The target is a Fur family ferric uptake transcriptional regulator from Microbacteriaceae, possibly just one domain of it.

Target sequence: MTDPRRAVLQALAEAPHASADDLHGSVSAALPGTSLQSVYNALADFTAVGLVRRIEPAGLPGLFELRVDDNHHHLICSVCGAVEDVDCVVGEAPCLTPGDAHGYAVSVAEVTFWGVCPACAAAAAS

Starting binder: MSEREERLELFMELIEDLAEAFESGDLDEELIRRLFETIERRIEAMIIEAAQRGDPEGFFKAMEALIRFREMRLRFEERLRREE

Here is the predicted structure of the unmutated complex.
């Protein structure tokens, strides 16, 4: 039986950048008695096989998403931590090349944009 | 067992679990379609990667996984058409 795995996937479809704790809350509402460890185990399995991606924004808990291998980046509100997906303008990885690669064959550039979301900007103006 | 073999075995296990979820109706159809796209792309990448590293056994296993997965996907799509 893999009910927690199914519930985690459904929760991720509805909350595209969720922490394990957020997912546990959603899964427990649908499947009372589901442990946080069960959610972590499902996320670890999905991440290991490439169905789910984990991101670790500075100062935020690890977040999980269903978008994988599509060269997208993230825009994060420095005030509230809200996360948005942004597609790379270049369209192919790596979208940025370091000035000195130190002999590496660079395969990907992960970009995080930090700013203030419209809601937080509006709140500050009031 | 190599780390790649372990990941392939885990991947196939998860596909079988998803097949059971399809049969039971536990997952939204839109979510299933999104997962099918991701899974197919992942298997195709495994095939290309095995070919690039000269791994005929890994290539053959990934090809077999793709065939089995496409058959499952076709059965799902056929079921949806009959219910219309």

All structures and changes in binding described here are computed predictions, and none has been checked by measurement.

The first candidate is Leu27→Phe/Leu31→Met, and the predicted binding is far weaker than that of the parent, the best design so far. In the parent, loop residue Leu27 lies against target Arg6, and Leu31 in the binder's second helix rests on target Leu9, Gln10 and Ala13. The candidate has no reliable bound structure. This patch may suit leucine's compact shape, though either swap could be responsible.

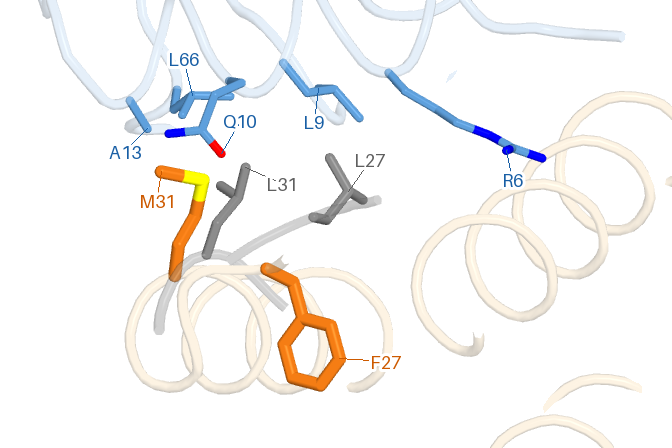
Leu27→Phe/Leu31→Met laid onto the parent's pose near target Arg6, Leu9, Gln10 and Ala13, with old side chains gray, new ones orange and target residues blue. Here and below, any dashes link polar atoms that lie close in one sampled model; a bond that most other predictions lack is treated as absent in the text.

Swapping in Ser24→Ala/Asp28→Tyr is expected to leave a weaker binder. Ser24, in the first helix, only grazes target Arg6, and loop residue Asp28 only grazes target Gln10. The candidate cannot be placed on the target with confidence, and such faint contacts do not explain why.

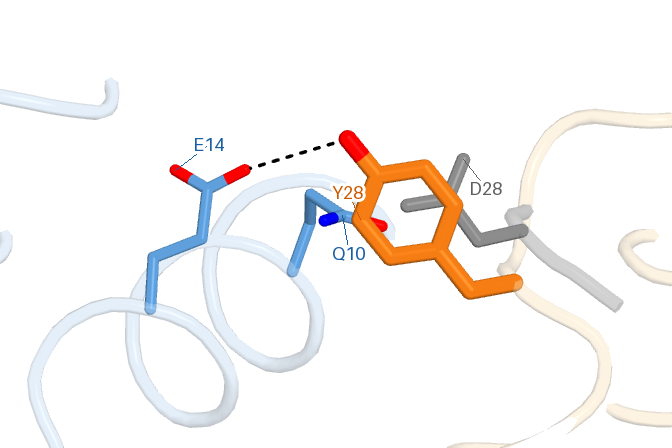
Asp28→Tyr beside target Gln10 and Glu14.

Relative to the parent, Ile39→Met makes the modelled interaction stronger. From the second helix, isoleucine hardly reaches target Leu51, whereas methionine packs against it. The longer, unbranched side chain probably closes a gap between hydrophobic surfaces. This candidate becomes the parent.

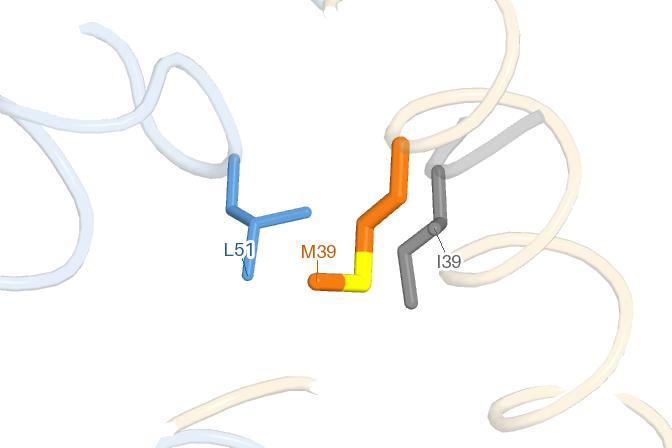
Ile39→Met beside target Leu51.

For Arg34→Leu, the prediction is weakened binding. Both side chains lie against target Leu66 from the second helix. Elsewhere, binder Leu18 picks up target Met1, but binder Asp17 and Glu20 lose their salt bridges to target Arg6. Those distant losses may outweigh any benefit of a more hydrophobic partner for Leu66. Arg34 stays.

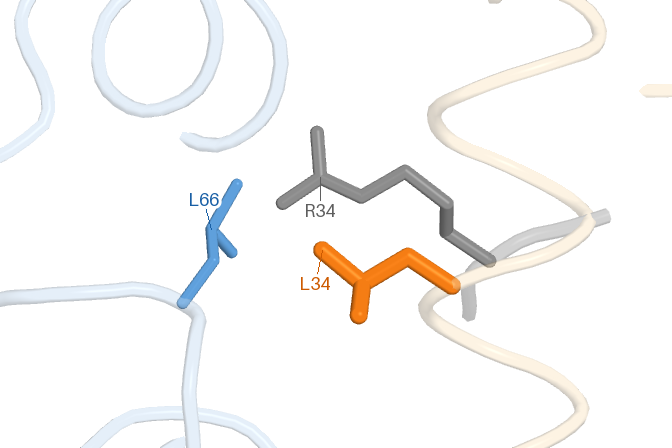
Arg34→Leu beside target Leu66.

Swapping in Leu14→Phe should leave a much weaker binder, as modelled. Leu14, in the first helix, sits against target Arg5, Phe46 and Val49, and phenylalanine trades Val49 for Leu9. Binder Arg7 also loses its hydrogen bond to the target's Ala48 backbone, and binder Glu20 its salt bridge to Arg6. Losses on both sides of the swap suggest that the ring is too bulky and shifts the helix.

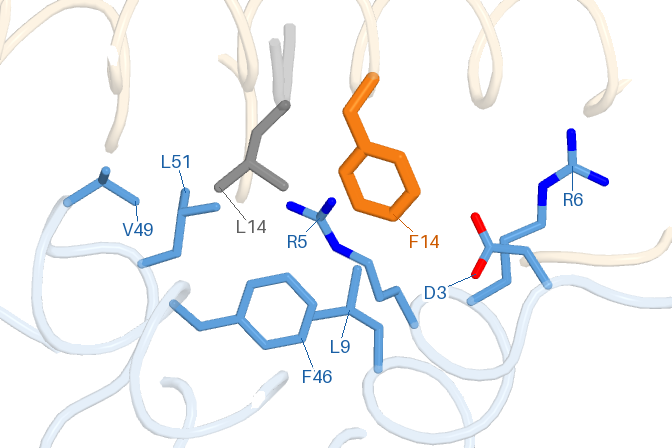
Leu14→Phe among target Arg5, Leu9, Phe46 and Val49.

Against the parent, Asp28→Ser/Ile32→Met makes the predicted interaction weaker. Serine gives up the faint touch on target Gln10, and position 32 in the second helix has no lasting target contact either way. Binder Glu13 gains a salt bridge to target Arg5, but Asp17 and Glu20 lose theirs to Arg6, and Arg7 lets go of the target's Ala48 backbone. The cost appears to be indirect.

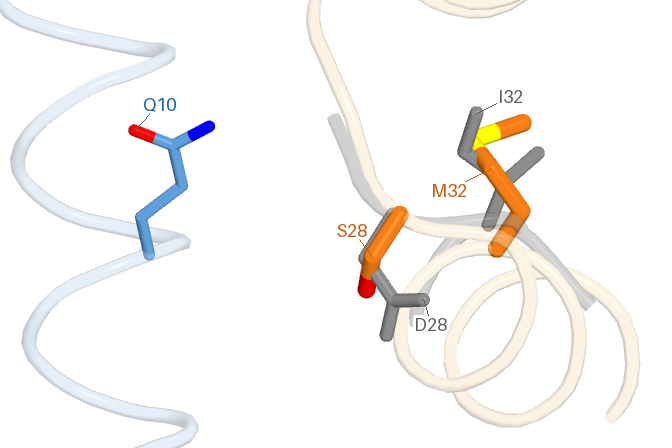
Asp28→Ser/Ile32→Met near target Gln10.

With Ala21→Gly/Ser24→Glu/Arg34→His/Met46→Thr, computed binding improves. Glu24 forms a salt bridge with target Arg6, which serine only brushed, while Gly21 gives up most of alanine's contact with that arginine. His34 keeps the packing on target Leu66 and adds a hydrogen bond to its backbone. Position 46 stays away from the target, and binder Asp28 gains a backbone hydrogen bond to target Gln10. The new polar contacts are plausible contributors, but no swap is isolated. All four carry forward in the new parent.

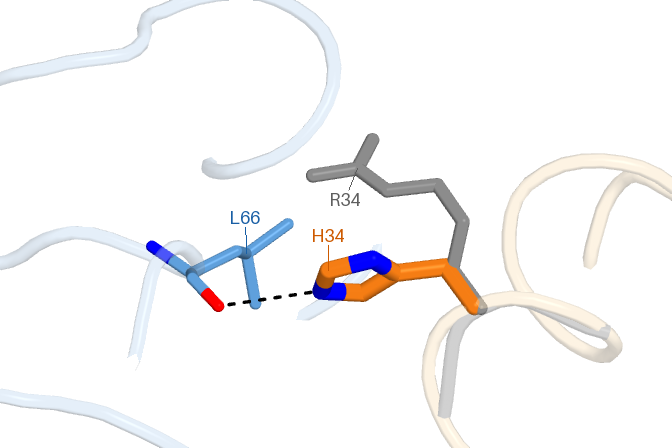
Arg34→His beside target Leu66.

Swapping in His34→Asn/Ile48→Ala is predicted to give a weaker binder. Asparagine keeps neither the packing nor the hydrogen bond at target Leu66, though binder Arg42 gains contact with target Gly50. Asparagine may be too small to reach Leu66. Position 48, further along the second helix, has no lasting target contact, but its swap could affect the binder's own fold.

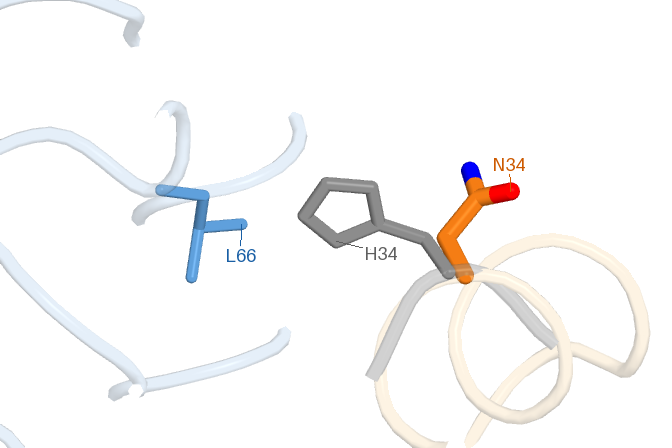
His34→Asn beside target Leu66.

Relative to the parent, Leu10→Asn/Thr38→Leu weakens the computed interaction. Leu10 in the first helix covers target Asp45 and Val49, and polar asparagine holds neither. In the second helix, Leu38 adds target Val68 to threonine's contact with Leu51, and binder Leu35 also reaches Leu51. However, binder Arg7 slips off target Ala48, Leu14 leaves Val49, and Asp28 nears the like-charged target Glu14. A loosened first helix probably costs more than the second helix gains.

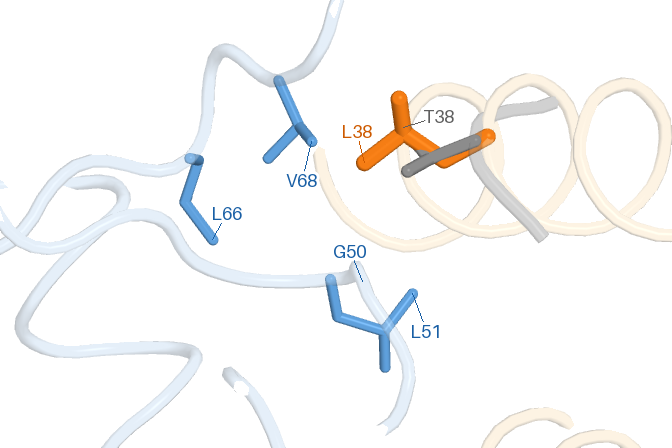
Thr38→Leu among target Gly50, Leu51, Leu66 and Val68.

For Phe11→Trp/Glu20→Ile/Asp26→Glu/Arg42→Val, the predicted result is weakened binding. Trp11 in the first helix keeps the packing on target Val49 and adds a hydrogen bond to its backbone. In the loop, Glu26 retains the salt bridge to target Arg6 and gains hydrogen bonds to Thr2, but no longer packs against Arg6. Ile20 cannot keep glutamate's salt bridge to that arginine, and Val42 drops a faint contact with target Asp69. Removing these charges may cost more than the hydrogen bonds return, though the effects cannot be separated.

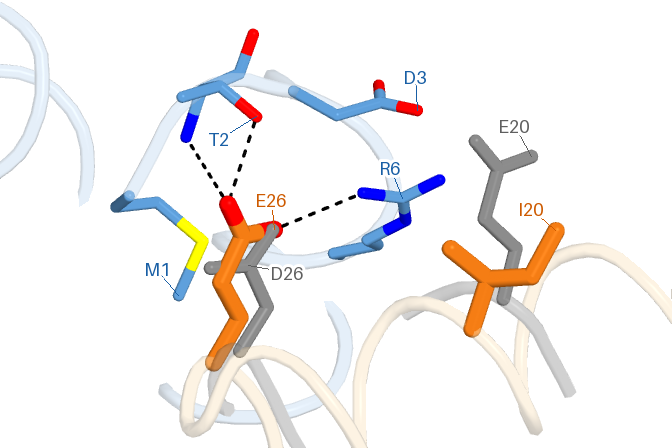
Asp26→Glu and Glu20→Ile near target Met1, Thr2, Asp3 and Arg6.

Swapping in Leu10→Pro/Phe11→Leu/Asp17→Pro/Arg41→Leu is expected to leave a far weaker binder. Pro10 scarcely meets target Val49, although Leu11 reaches both Val49 and Leu51. Pro17 replaces salt bridges to target Arg5 and Arg6 with a backbone hydrogen bond to Arg6, and Leu41 in the second helix loses arginine's hydrogen bond to the target's Val68 backbone. Binder Glu20, Leu35 and Met39 lose contacts too. Proline lacks the backbone NH that a helix needs, so distortion of the first helix is a likely contributor.

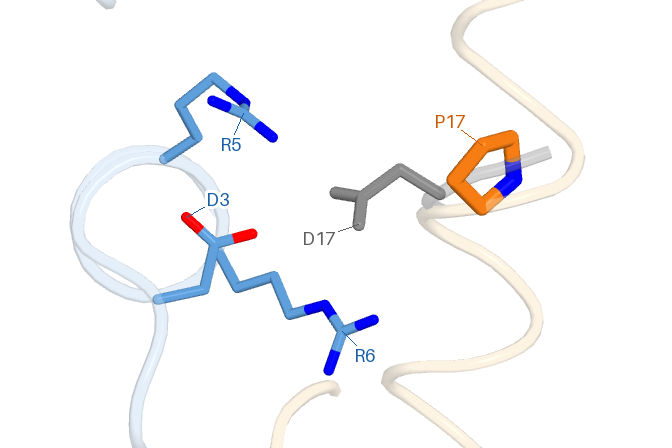
Asp17→Pro beside target Asp3, Arg5 and Arg6.

Compared with the parent, Arg7→Tyr/Leu10→Pro/Asp17→Ala/Asp26→Glu makes the modelled interaction much weaker. Tyr7 only skims target Ala48 and Val49, where arginine packed, and Pro10 has no lasting contact. Ala17 forfeits the salt bridges to target Arg5 and Arg6, while Glu26 holds Arg6 but releases Met1. Binder Leu14 moves from target Val49 to Leu51, and Arg42 bonds to the Val49 backbone. Again a proline at position 10 comes with loss of the charge at 17, so the blame cannot be divided.

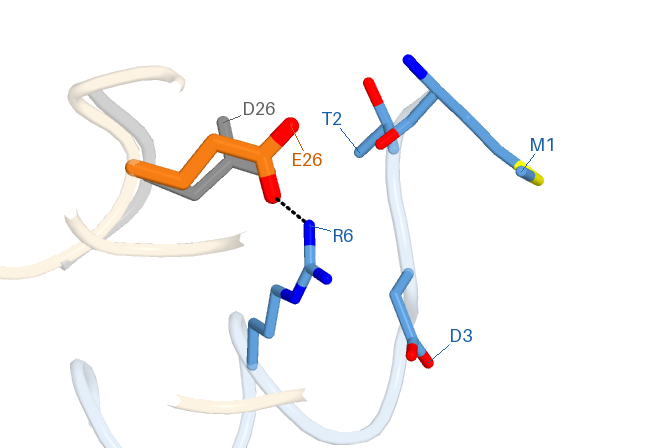
Asp26→Glu near target Met1, Thr2, Asp3 and Arg6.

Asp28→Ser/Ile32→Met, now on the current parent, leaves predicted binding about unchanged. Ser28 keeps the backbone hydrogen bond to target Gln10 but not aspartate's side-chain bond. Met32 stays clear of the target, and binder Leu35 loses target Leu9. The same pair was costly earlier, perhaps because that parent held this loop less firmly. Neither swap is kept.

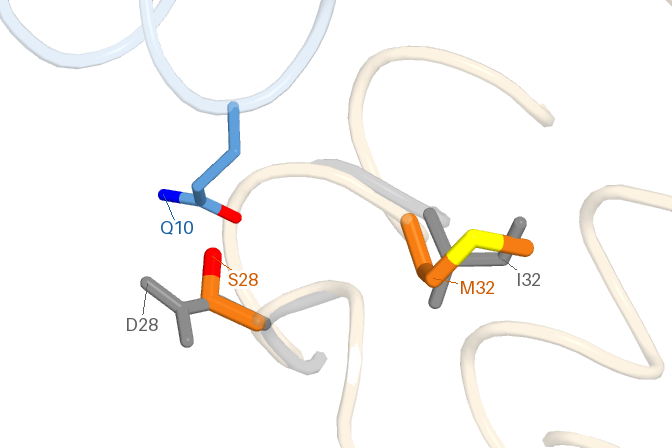
Asp28→Ser/Ile32→Met near target Gln10.

Swapping in Phe11→Leu/Leu18→Phe is predicted to yield a stronger binder. Leu11 still covers target Val49. Further along the first helix, Leu18 only brushed target Leu9 and Leu51, whereas Phe18 packs against these and Phe46. Binder Arg42 gains target Gly50, while Arg7 leaves Ala48 and Leu14 leaves Val49. The ring seems to fill spare room in a hydrophobic hollow, although the smaller residue at 11 may also help. Both swaps pass into the new parent.

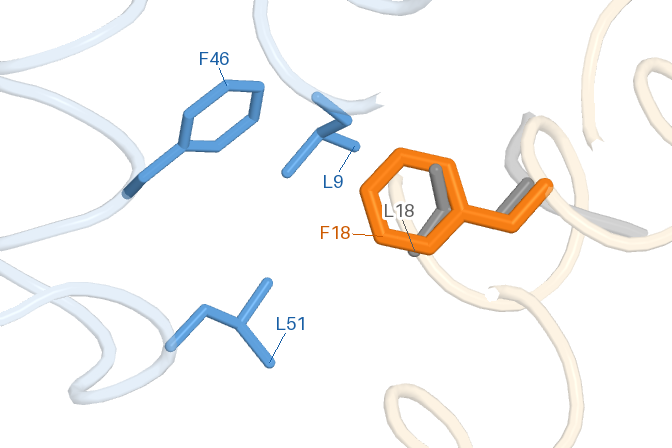
Leu18→Phe among target Leu9, Phe46 and Leu51.

Relative to the parent, Leu11→Phe/Glu13→Tyr/Phe18→Ile/Leu31→Lys makes the computed interaction far weaker. No trustworthy bound structure emerges, so only the old contacts offer clues. Ile18 removes the ring from target Leu9, Phe46 and Leu51, and Lys31 puts a charge where leucine covered Leu9, Gln10 and Ala13. Either could be damaging. Phe11 was tolerated in earlier parents, and Glu13 hardly touched target Arg5.

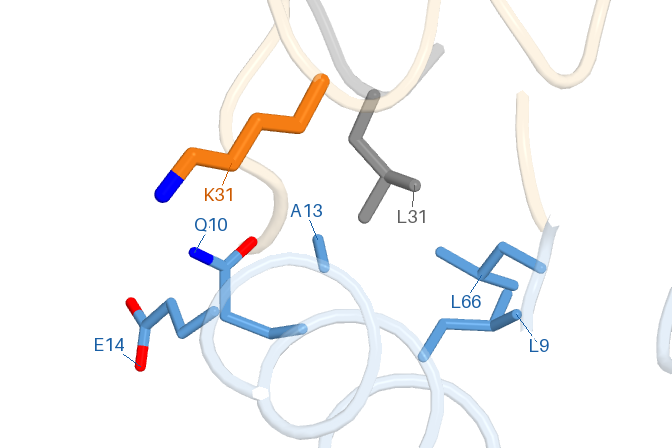
Leu31→Lys near target Leu9, Gln10 and Ala13.

For Glu9→Asp/Asp28→Ser, the prediction is essentially unchanged binding. Position 9 in the binder's first helix has no lasting target contact with either acid. Ser28 again preserves the backbone hydrogen bond to target Gln10, suggesting that aspartate's side-chain bond adds little in this setting. The parent stays.

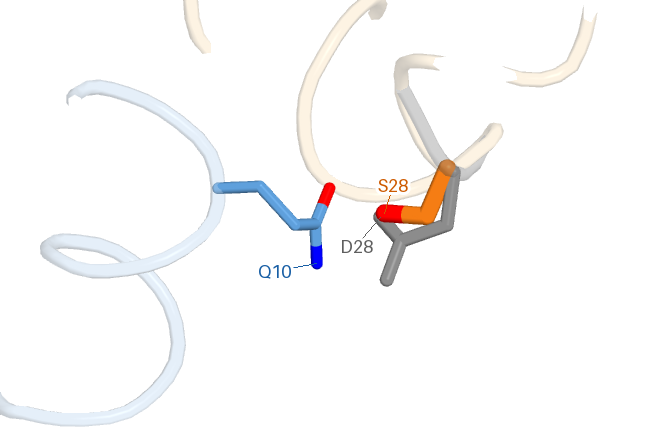
Asp28→Ser beside target Gln10.

The best design overall is the Phe11→Leu/Leu18→Phe candidate, which also carries Ile39→Met and Ala21→Gly/Ser24→Glu/Arg34→His/Met46→Thr. It is predicted to bind far better than the starting binder, with a confidently modelled interface.

Final binder: MSEREERLELLMELIEDFAEGFEEGDLDEELIRHLFETMERRIEATIIEAAQRGDPEGFFKAMEALIRFREMRLRFEERLRREE

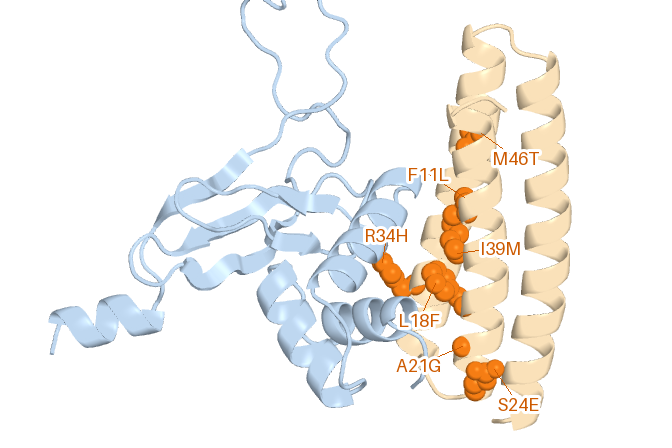
The whole final complex, with the target pale blue, the binder pale orange and side chains that differ from the start as orange spheres.

The predictions favor a binder that covers the target's hydrophobic patch of Leu9, Phe46, Val49 and Leu51 with side chains sized to each spot. In the binder, that means leucine at 10, 11 and 14, phenylalanine at 18 and methionine at 39, with Leu31, Leu35 and Thr38 extending the surface. Of these, the preferences at 14 and 39 rest on single swaps and are the clearest.

Around that patch, the predictions favor acids at binder positions 17, 24 and 26 facing target Arg5 and Arg6, with Leu27 against Arg6. They also favor His34 and Arg41 bonding to the target backbone at Leu66 and Val68, and Arg42 pairing with target Asp69. Position 28 meets target Gln10 and accepts aspartate or serine in the later parents.

The predictions argue against phenylalanine at 14 and leucine at 34. Less directly, since these came in combinations, they disfavor proline in the first helix, asparagine at 10 or 34, methionine or lysine at 31, and stripping away the acids that face target Arg6.